# A minibinder against a tick RING-type domain

The binder covers a target surface built from strands, loops and short stretches of helix, where exposed hydrophobic side chains lie among charged ones. The target is a RING-type domain-containing protein from hard ticks (Ixodidae), possibly a single domain of it, and the binder is a helical protein of 70 residues. All structures and effects on binding here are a model's predictions, not measurements.

Target sequence: MIPEVHPYTVLGFSGNLNWSTFNFVKPIDDIRVCSACGVVARKTAFLSCRHVLCEPCYEQWKTGVKVCFLDGELCPEDEVHWMQFPEEKMMSRQVGDA

Starting binder: SVYEVYEYLELLMEALDEMEFENKESLRAIYEYLYDRLAAFIEAMGASDEVRYEALSRLERLYEYLMRKL

Structure prediction before any mutation:
């Protein structure tokens, strides 16, 4: 039996945490994980197509044609919902050894 | 299986409870997404109507609580 951990790189938290890898015991839900690059982000954009972007990926997406890359529908910028994963909640998650 | 449904429900409820939302529209948009994900997962698992009702109701009760607090 192999112990399972779920590794993620984190982004947007305190500077000494940025780009660190955390081996979480439980998977992090999709709404906190960038659909484009896979980081667990403090701040995420929820698009009308229901994809989630971290701030850097959102800025890239915003400068192009604002379409869902899965179904090709427009995702208007004014229908974006911002949400945050508080650092203290992220830090309280159980981590394990890989 | 029924165990997998409740495990998934707990994941979704945790995600919703741990998020900070700017307004009620954002909370509703995320809740509707999580509700649809849960409903689809329950269907895929072939769970009974009783399990479906209980699981969806638990997510809805958390949402209603958060809406009142927001």
């Amino acid at each position: 039996m192999i112990p399972e951990v779920h590794p993620y790189t984190v982004l947007g938290f305190s500077g000494n945490l940025n780009w660190s890898t955390f081996n979480f015991v439980k998977p992090i839900d999709d709404i906190r994980v960038c659909s484009a690059c896979g980081v667990v982000a403090r701040k995420t954009a929820f698009l009308s197509c229901r994809h989630v972007l971290c701030e850097p990926c959102y800025e890239q997406w915003k400068t192009g044609v604002k379409v869902c890359f899965l179904d090709g529908e427009l995702c208007p910028e004014d229908e974006v919902h911002w949400m945050q994963f508080p650092e203290e909640k992220m830090m309280s998650r159980q981590v394990g050894d890989a | 299986s029924v165990y997998e449904v409740y495990e998934y429900l707990e994941l979704l409820m945790e995600a919703l409870d741990e998020m900070e939302f700017e307004n009620k529209e954002s909370l509703r948009a995320i809740y509707e997404y999580l509700y649809d994900r849960l409903a689809a997962f329950i269907e895929a698992m072939g769970a009974s109507d009783e399990v479906r009702y209980e699981a969806l109701s638990r997510l809805e009760r958390l949402y209603e609580y958060l809406m009142r607090k927001l």

Each step changes the template, meaning the best design so far. Position numbers refer to the binder.

## Step 1

Let's talk about M to F at position 19, E to Q at 22 and E to D at 43. Together they are predicted to hurt binding. Loop residue 19 still lies against target I31, R32 and M83 but loses F85. Position 22 only grazes the target and 43 has no steady contact, so the cause is unclear.

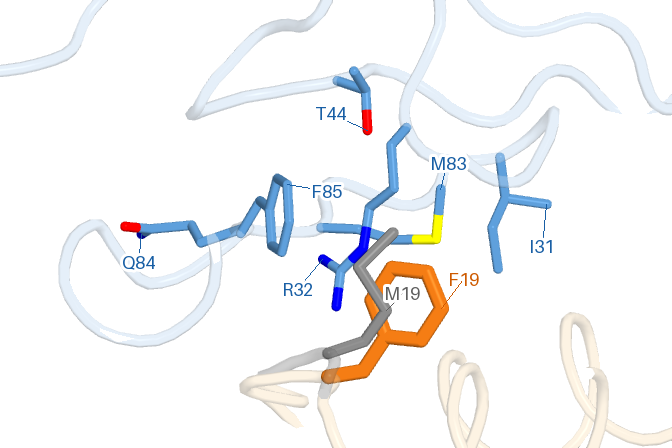
M to F at position 19 near target I31, M83 and F85, with the old side chain gray, the new one orange and target residues blue. Each close-up shows one of several predicted models, with close polar atoms joined by dashes; the text goes by what most predictions agree on, which may be fewer bonds.

## Step 2

Incorporating L to Y at position 12, E to L at 14 and E to D at 20 is expected to reduce affinity sharply. The model cannot place this variant reliably. In the template, L12 and E14 are peripheral, while loop residue E20 forms a backbone hydrogen bond with target Q84 and rests on target P86. No single change can be blamed.

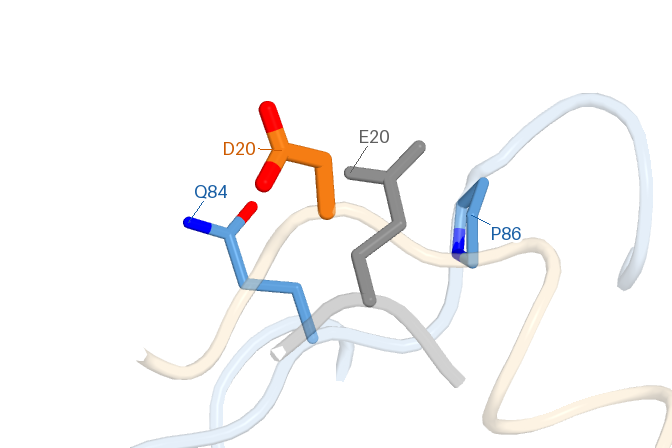
E to D at position 20, overlaid on the template's pose, with target Q84 and P86.

## Step 3

The form with E to R at position 18, E to D at 20 and E to N at 22 performs far worse than the template in prediction. Its placement is uncertain. E18, on the first helix, forms salt bridges with target R32 and R93, so an arginine there plausibly meets repulsion, though the loop changes may also contribute.

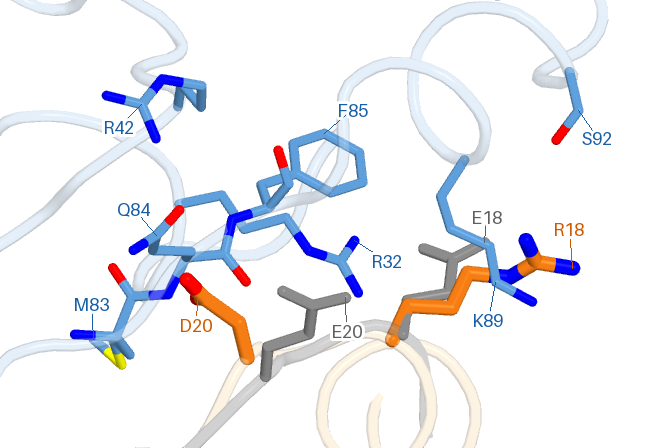
E to R at position 18 and E to D at 20, overlaid on the template's pose, near target R32, Q84 and K89.

## Step 4

Next come L to K at position 12, E to D at 18 and R to H at 37. They hurt predicted binding. K12 gains a salt bridge to target D29, but H37 loses one. The shorter D18 pairs with target K89 and R93 and lets go of R32. The new pairings apparently fail to replace the old.

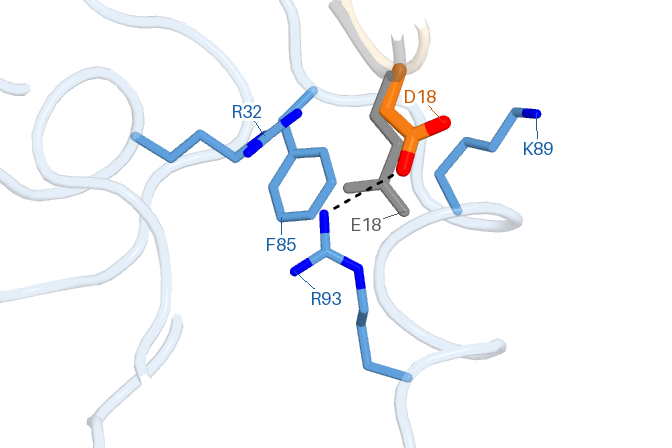
E to D at position 18, with target R32, K89 and R93.

## Step 5

Incorporating E to V at position 20 should leave affinity about the same, according to the model. Valine keeps the backbone hydrogen bond to target Q84 and the contact with P86. This suggests that the main chain matters more here than the charge.

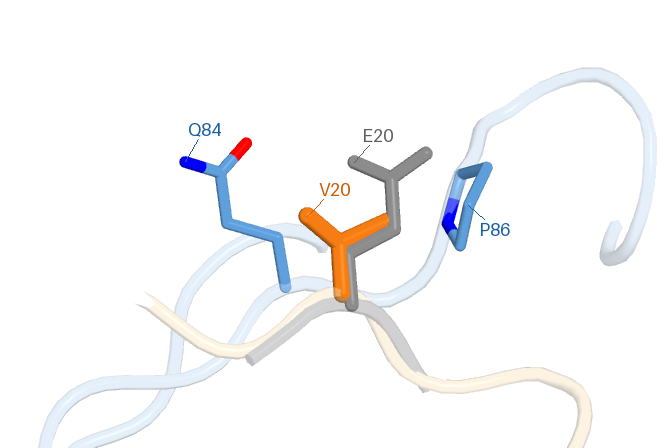
E to V at position 20, with target Q84 and P86.

## Step 6

With A to S at position 15, Y to E at 33 and L to A at 34, the design is predicted to perform far worse than the template. No dependable pose emerges. Y33, on the second helix, normally covers target I31, F46 and R50. Glutamate probably suits that largely hydrophobic patch poorly, but it is not tested alone.

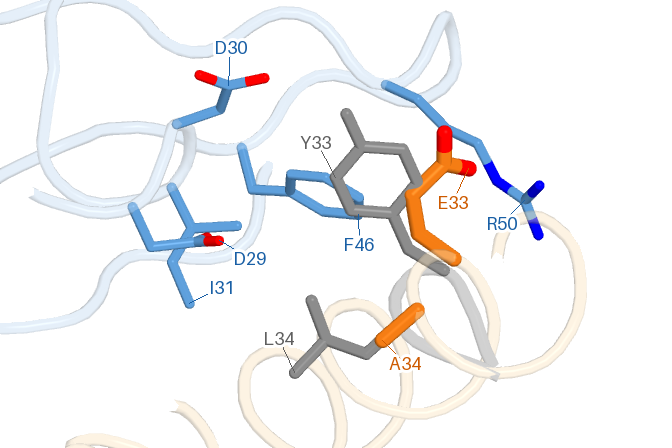
Y to E at position 33 and L to A at 34, overlaid on the template's pose, with target D29, I31, F46 and R50.

## Step 7

Consider A to I at position 15, S to A at 26 and I to V at 30. The combination helps predicted binding and becomes the template. I15 stays against target D29 but lacks alanine's backbone hydrogen bond to target R32, which M19 also leaves. A26 gives up a hydrogen bond to target H81 while still touching it, and V30 adds target I31 to F46 and M83.

In the binder's loop, F21 now meets target M83, and E22 forms a backbone hydrogen bond with target W82. The smaller side chains at 26 and 30 may let the loop settle closer, though the credit belongs to the set.

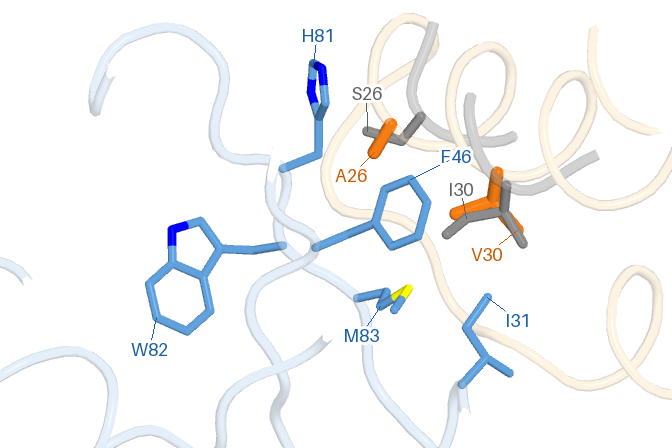
I to V at position 30 and S to A at 26, with target I31, F46, H81, W82 and M83.

## Step 8

Incorporating I to Y at position 15, E to F at 20 and E to H at 25 greatly reduces computed affinity. The model finds no convincing arrangement. Large rings replace I15, beside target D29, and E20, beside target Q84 and P86, so crowding is possible. E25 only brushes target H81 in the template.

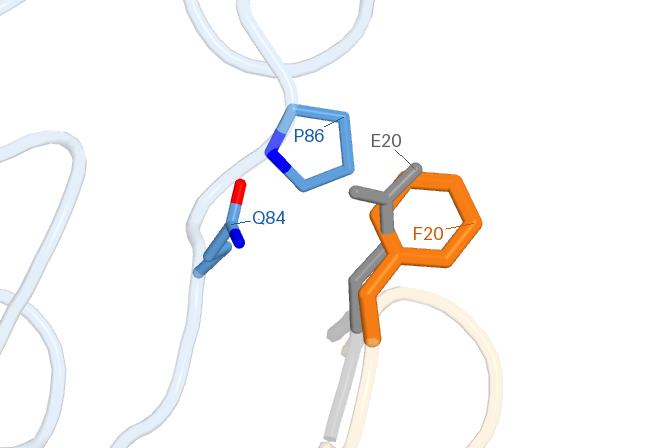
E to F at position 20, with target Q84 and P86.

## Step 9

The variant carrying I to R at position 15, A to S at 26 and V to D at 30 is modelled as far worse than the template. Its pose is unresolved. Aspartate at 30 would bury a charge against target I31, F46 and M83, which is usually costly, but the other changes cloud that reading.

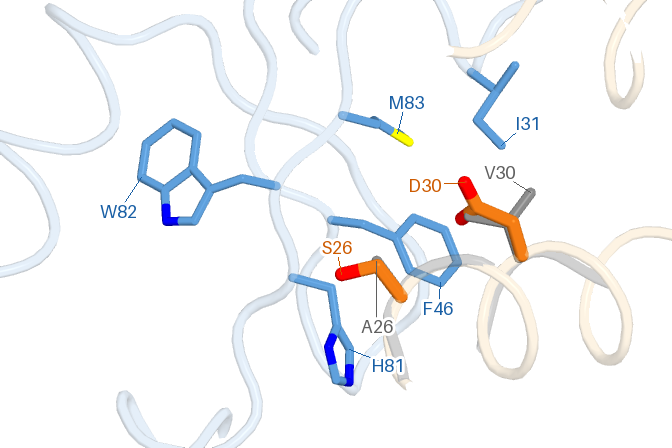
V to D at position 30 and A to S at 26, overlaid on the template's pose, with target I31, F46, H81 and M83.

## Step 10

Now take E to S at position 18, E to Y at 25 and R to Q at 37. They are predicted to hurt binding. S18 trades salt bridges with target R32 and R93 for a hydrogen bond to R32, Q37 loses target D29, and Y25 stays marginal. Binder E14 picks up target R93 but also approaches the like-charged D29. Weaker charge pairing is a likely explanation.

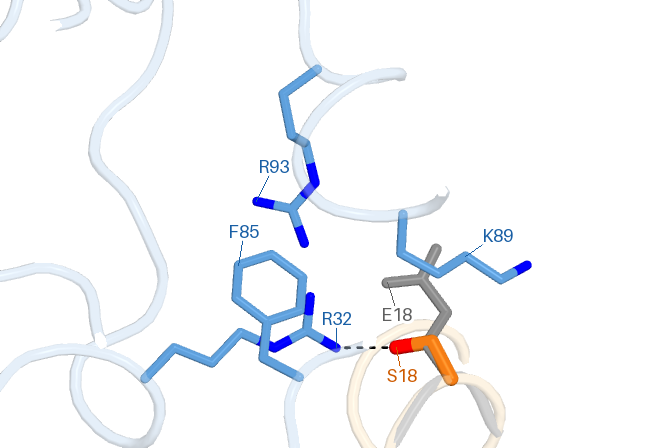
E to S at position 18, with target R32, K89 and R93.

## Step 11

Incorporating F to I at position 21, E to N at 25 and D to E at 36 cuts predicted affinity severely. E36 preserves the salt bridge to target R50, and N25 remains peripheral. However, I21 loses target M83, and the loop's backbone hydrogen bonds to target Q84 and W82 disappear. The phenylalanine may be what holds this loop in position.

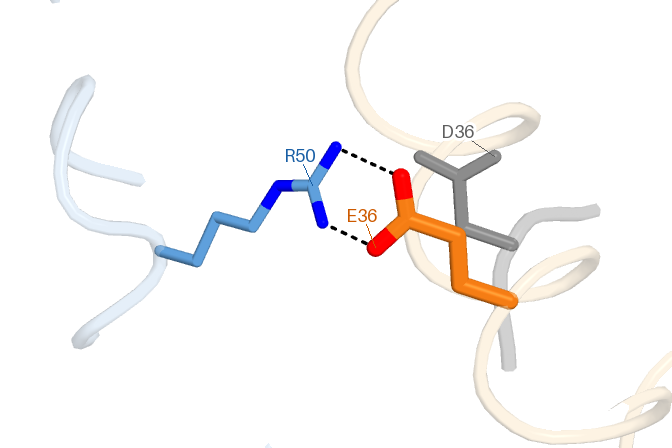
D to E at position 36, with target R50.

## Step 12

The form with A to G at position 26 performs worse than the template in the model. Glycine hardly reaches target H81, binder A29 loses H81 too, and the backbone bond from binder E22 to target W82 goes. Alanine's methyl group likely supplies both packing and helix stability.

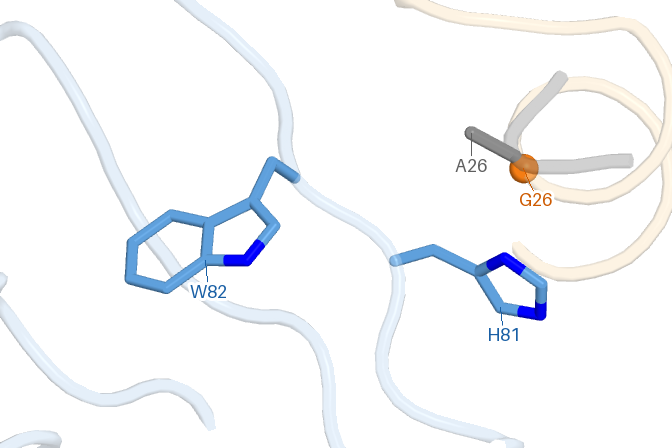
A to G at position 26, with target H81 and W82.

## Step 13

Let's look at E to I at position 20, Y to K at 33 and R to K at 37. They hurt computed binding. I20 keeps its contacts, and K37 bridges to target D29 and D30. K33 also pairs with D30, still touches target F46 and R50, and bonds to the R50 backbone, but leaves I31. Extra polar contacts apparently cannot replace the ring's hydrophobic cover.

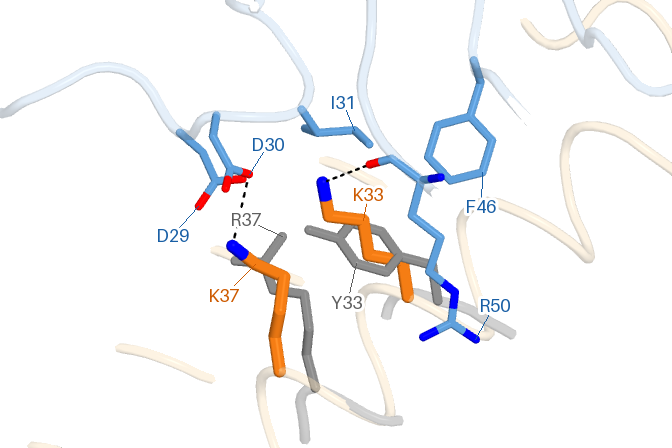
Y to K at position 33 and R to K at 37, with target D29, D30, I31, F46 and R50.

## Step 14

Incorporating M to F at position 19 boosts predicted affinity, and this becomes the template. Methionine touches target I31 and M83, whereas the ring also reaches Q84 and F85, presumably filling the patch more fully. Binder I15 gains target I31 as well. The same change appears in step 1, so its companions or the earlier template probably account for that loss.

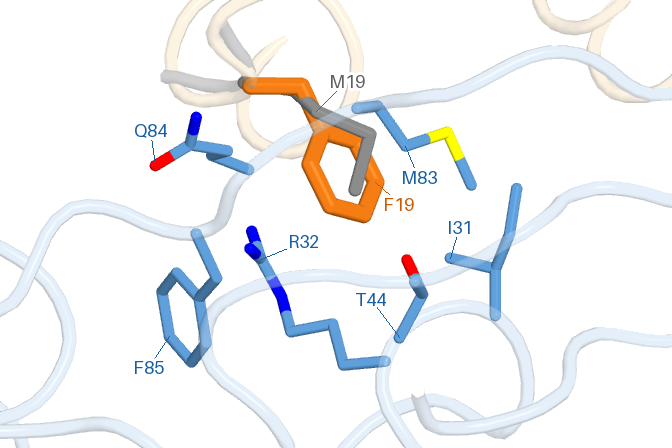
M to F at position 19, with target I31, M83, Q84 and F85.

## Step 15

With E to S at position 32, D to H at 36 and R to Q at 37, the design is expected to perform far worse than the template. The model cannot settle on a placement. E32 is marginal, but D36 and R37 pair with target R50 and D29 respectively. Removing both charges may unfasten this part of the second helix.

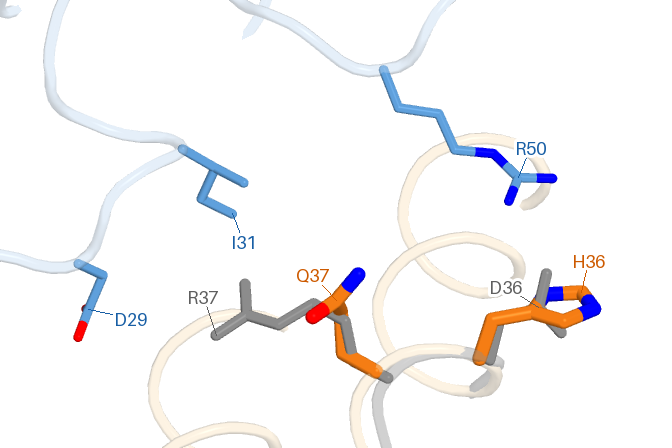
R to Q at position 37 and D to H at 36, with target D29, I31 and R50.

## Step 16

Let's talk about E to Q at position 22. It makes little difference to predicted binding. Glutamine still lies against target W82 and keeps their backbone hydrogen bond, so the charge seems dispensable.

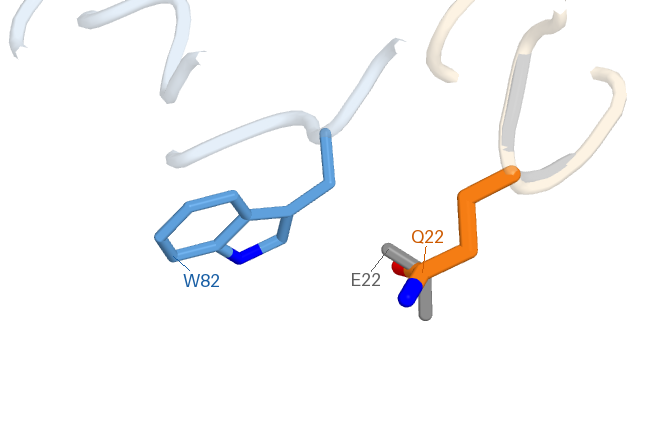
E to Q at position 22, with target W82.

## Step 17

Incorporating E to R at position 60, L to K at 66 and L to Q at 70 raises computed affinity, and all are carried into the template. These residues lie on the third helix and the tail, without steady target contact before or after. The contacts do not explain the gain.

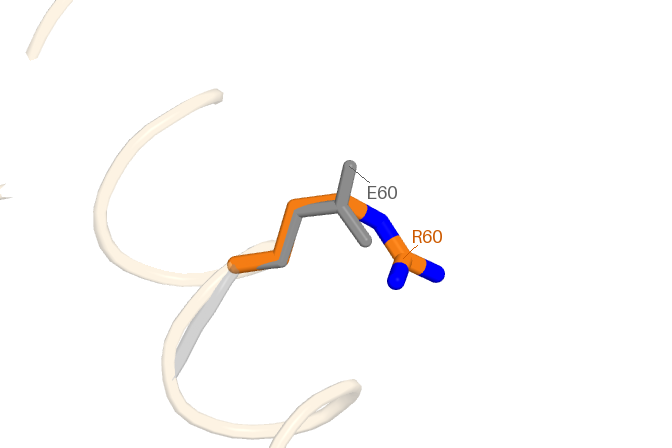
E to R at position 60, with no target residue close enough to be drawn.

## Step 18

The form with I to R at position 15 is predicted to perform far worse than the template. It cannot be positioned with confidence. I15 sits against target D29 and I31. Although D29 offers an opposite charge, arginine may be too long and polar here, and target R32 is nearby. This change could by itself explain step 9.

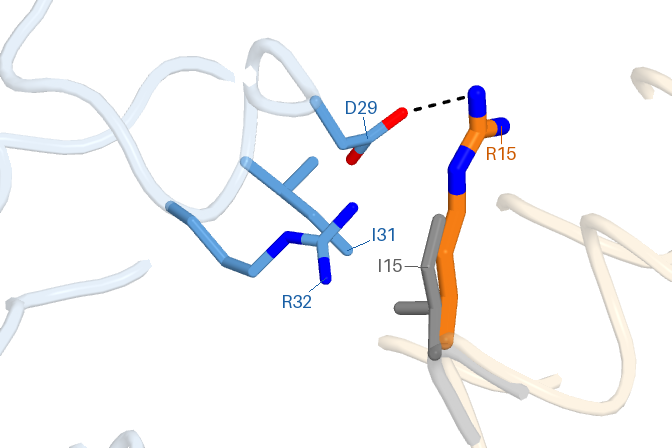
I to R at position 15, with target D29, I31 and R32.

## The resulting design

The best design is the template from step 17, which combines the changes from steps 7, 14 and 17. It is predicted to bind far better than the start, with a confidently modelled interface.

Final binder: SVYEVYEYLELLMEILDEFEFENKEALRAVYEYLYDRLAAFIEAMGASDEVRYEALSRLRRLYEYKMRKQ

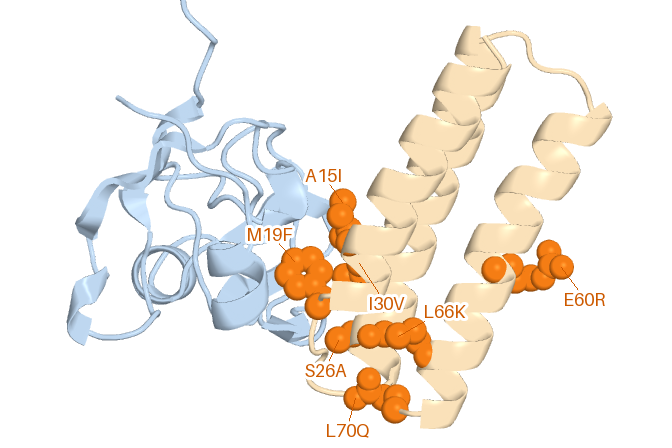
The whole final complex, with the target pale blue, the binder pale orange and side chains that differ from the start as orange spheres.

## What this target wants

The predictions favor a hydrophobic center over target I31, F46, M83 and F85, supplied by binder F19, F21, V30 and Y33. Isoleucine suits position 15, and alanines at 26 and 29 fit against target H81. The binder's loop should keep its backbone hydrogen bonds, from position 20 to target Q84 and from 22 to target W82. Valine is tolerated at 20 and glutamine at 22.

Around the center, the predictions favor complementary charges: glutamate at 18 for target R32 and R93, an acid at 36 for target R50, and arginine at 37 for target D29.

The clearest things to avoid are arginine at 15 and glycine at 26, each unfavorable on its own. Evidence from combined changes also argues against a charge at 30 or 33, aspartate at 20, losing the ring at 21, and removing the surrounding salt bridges.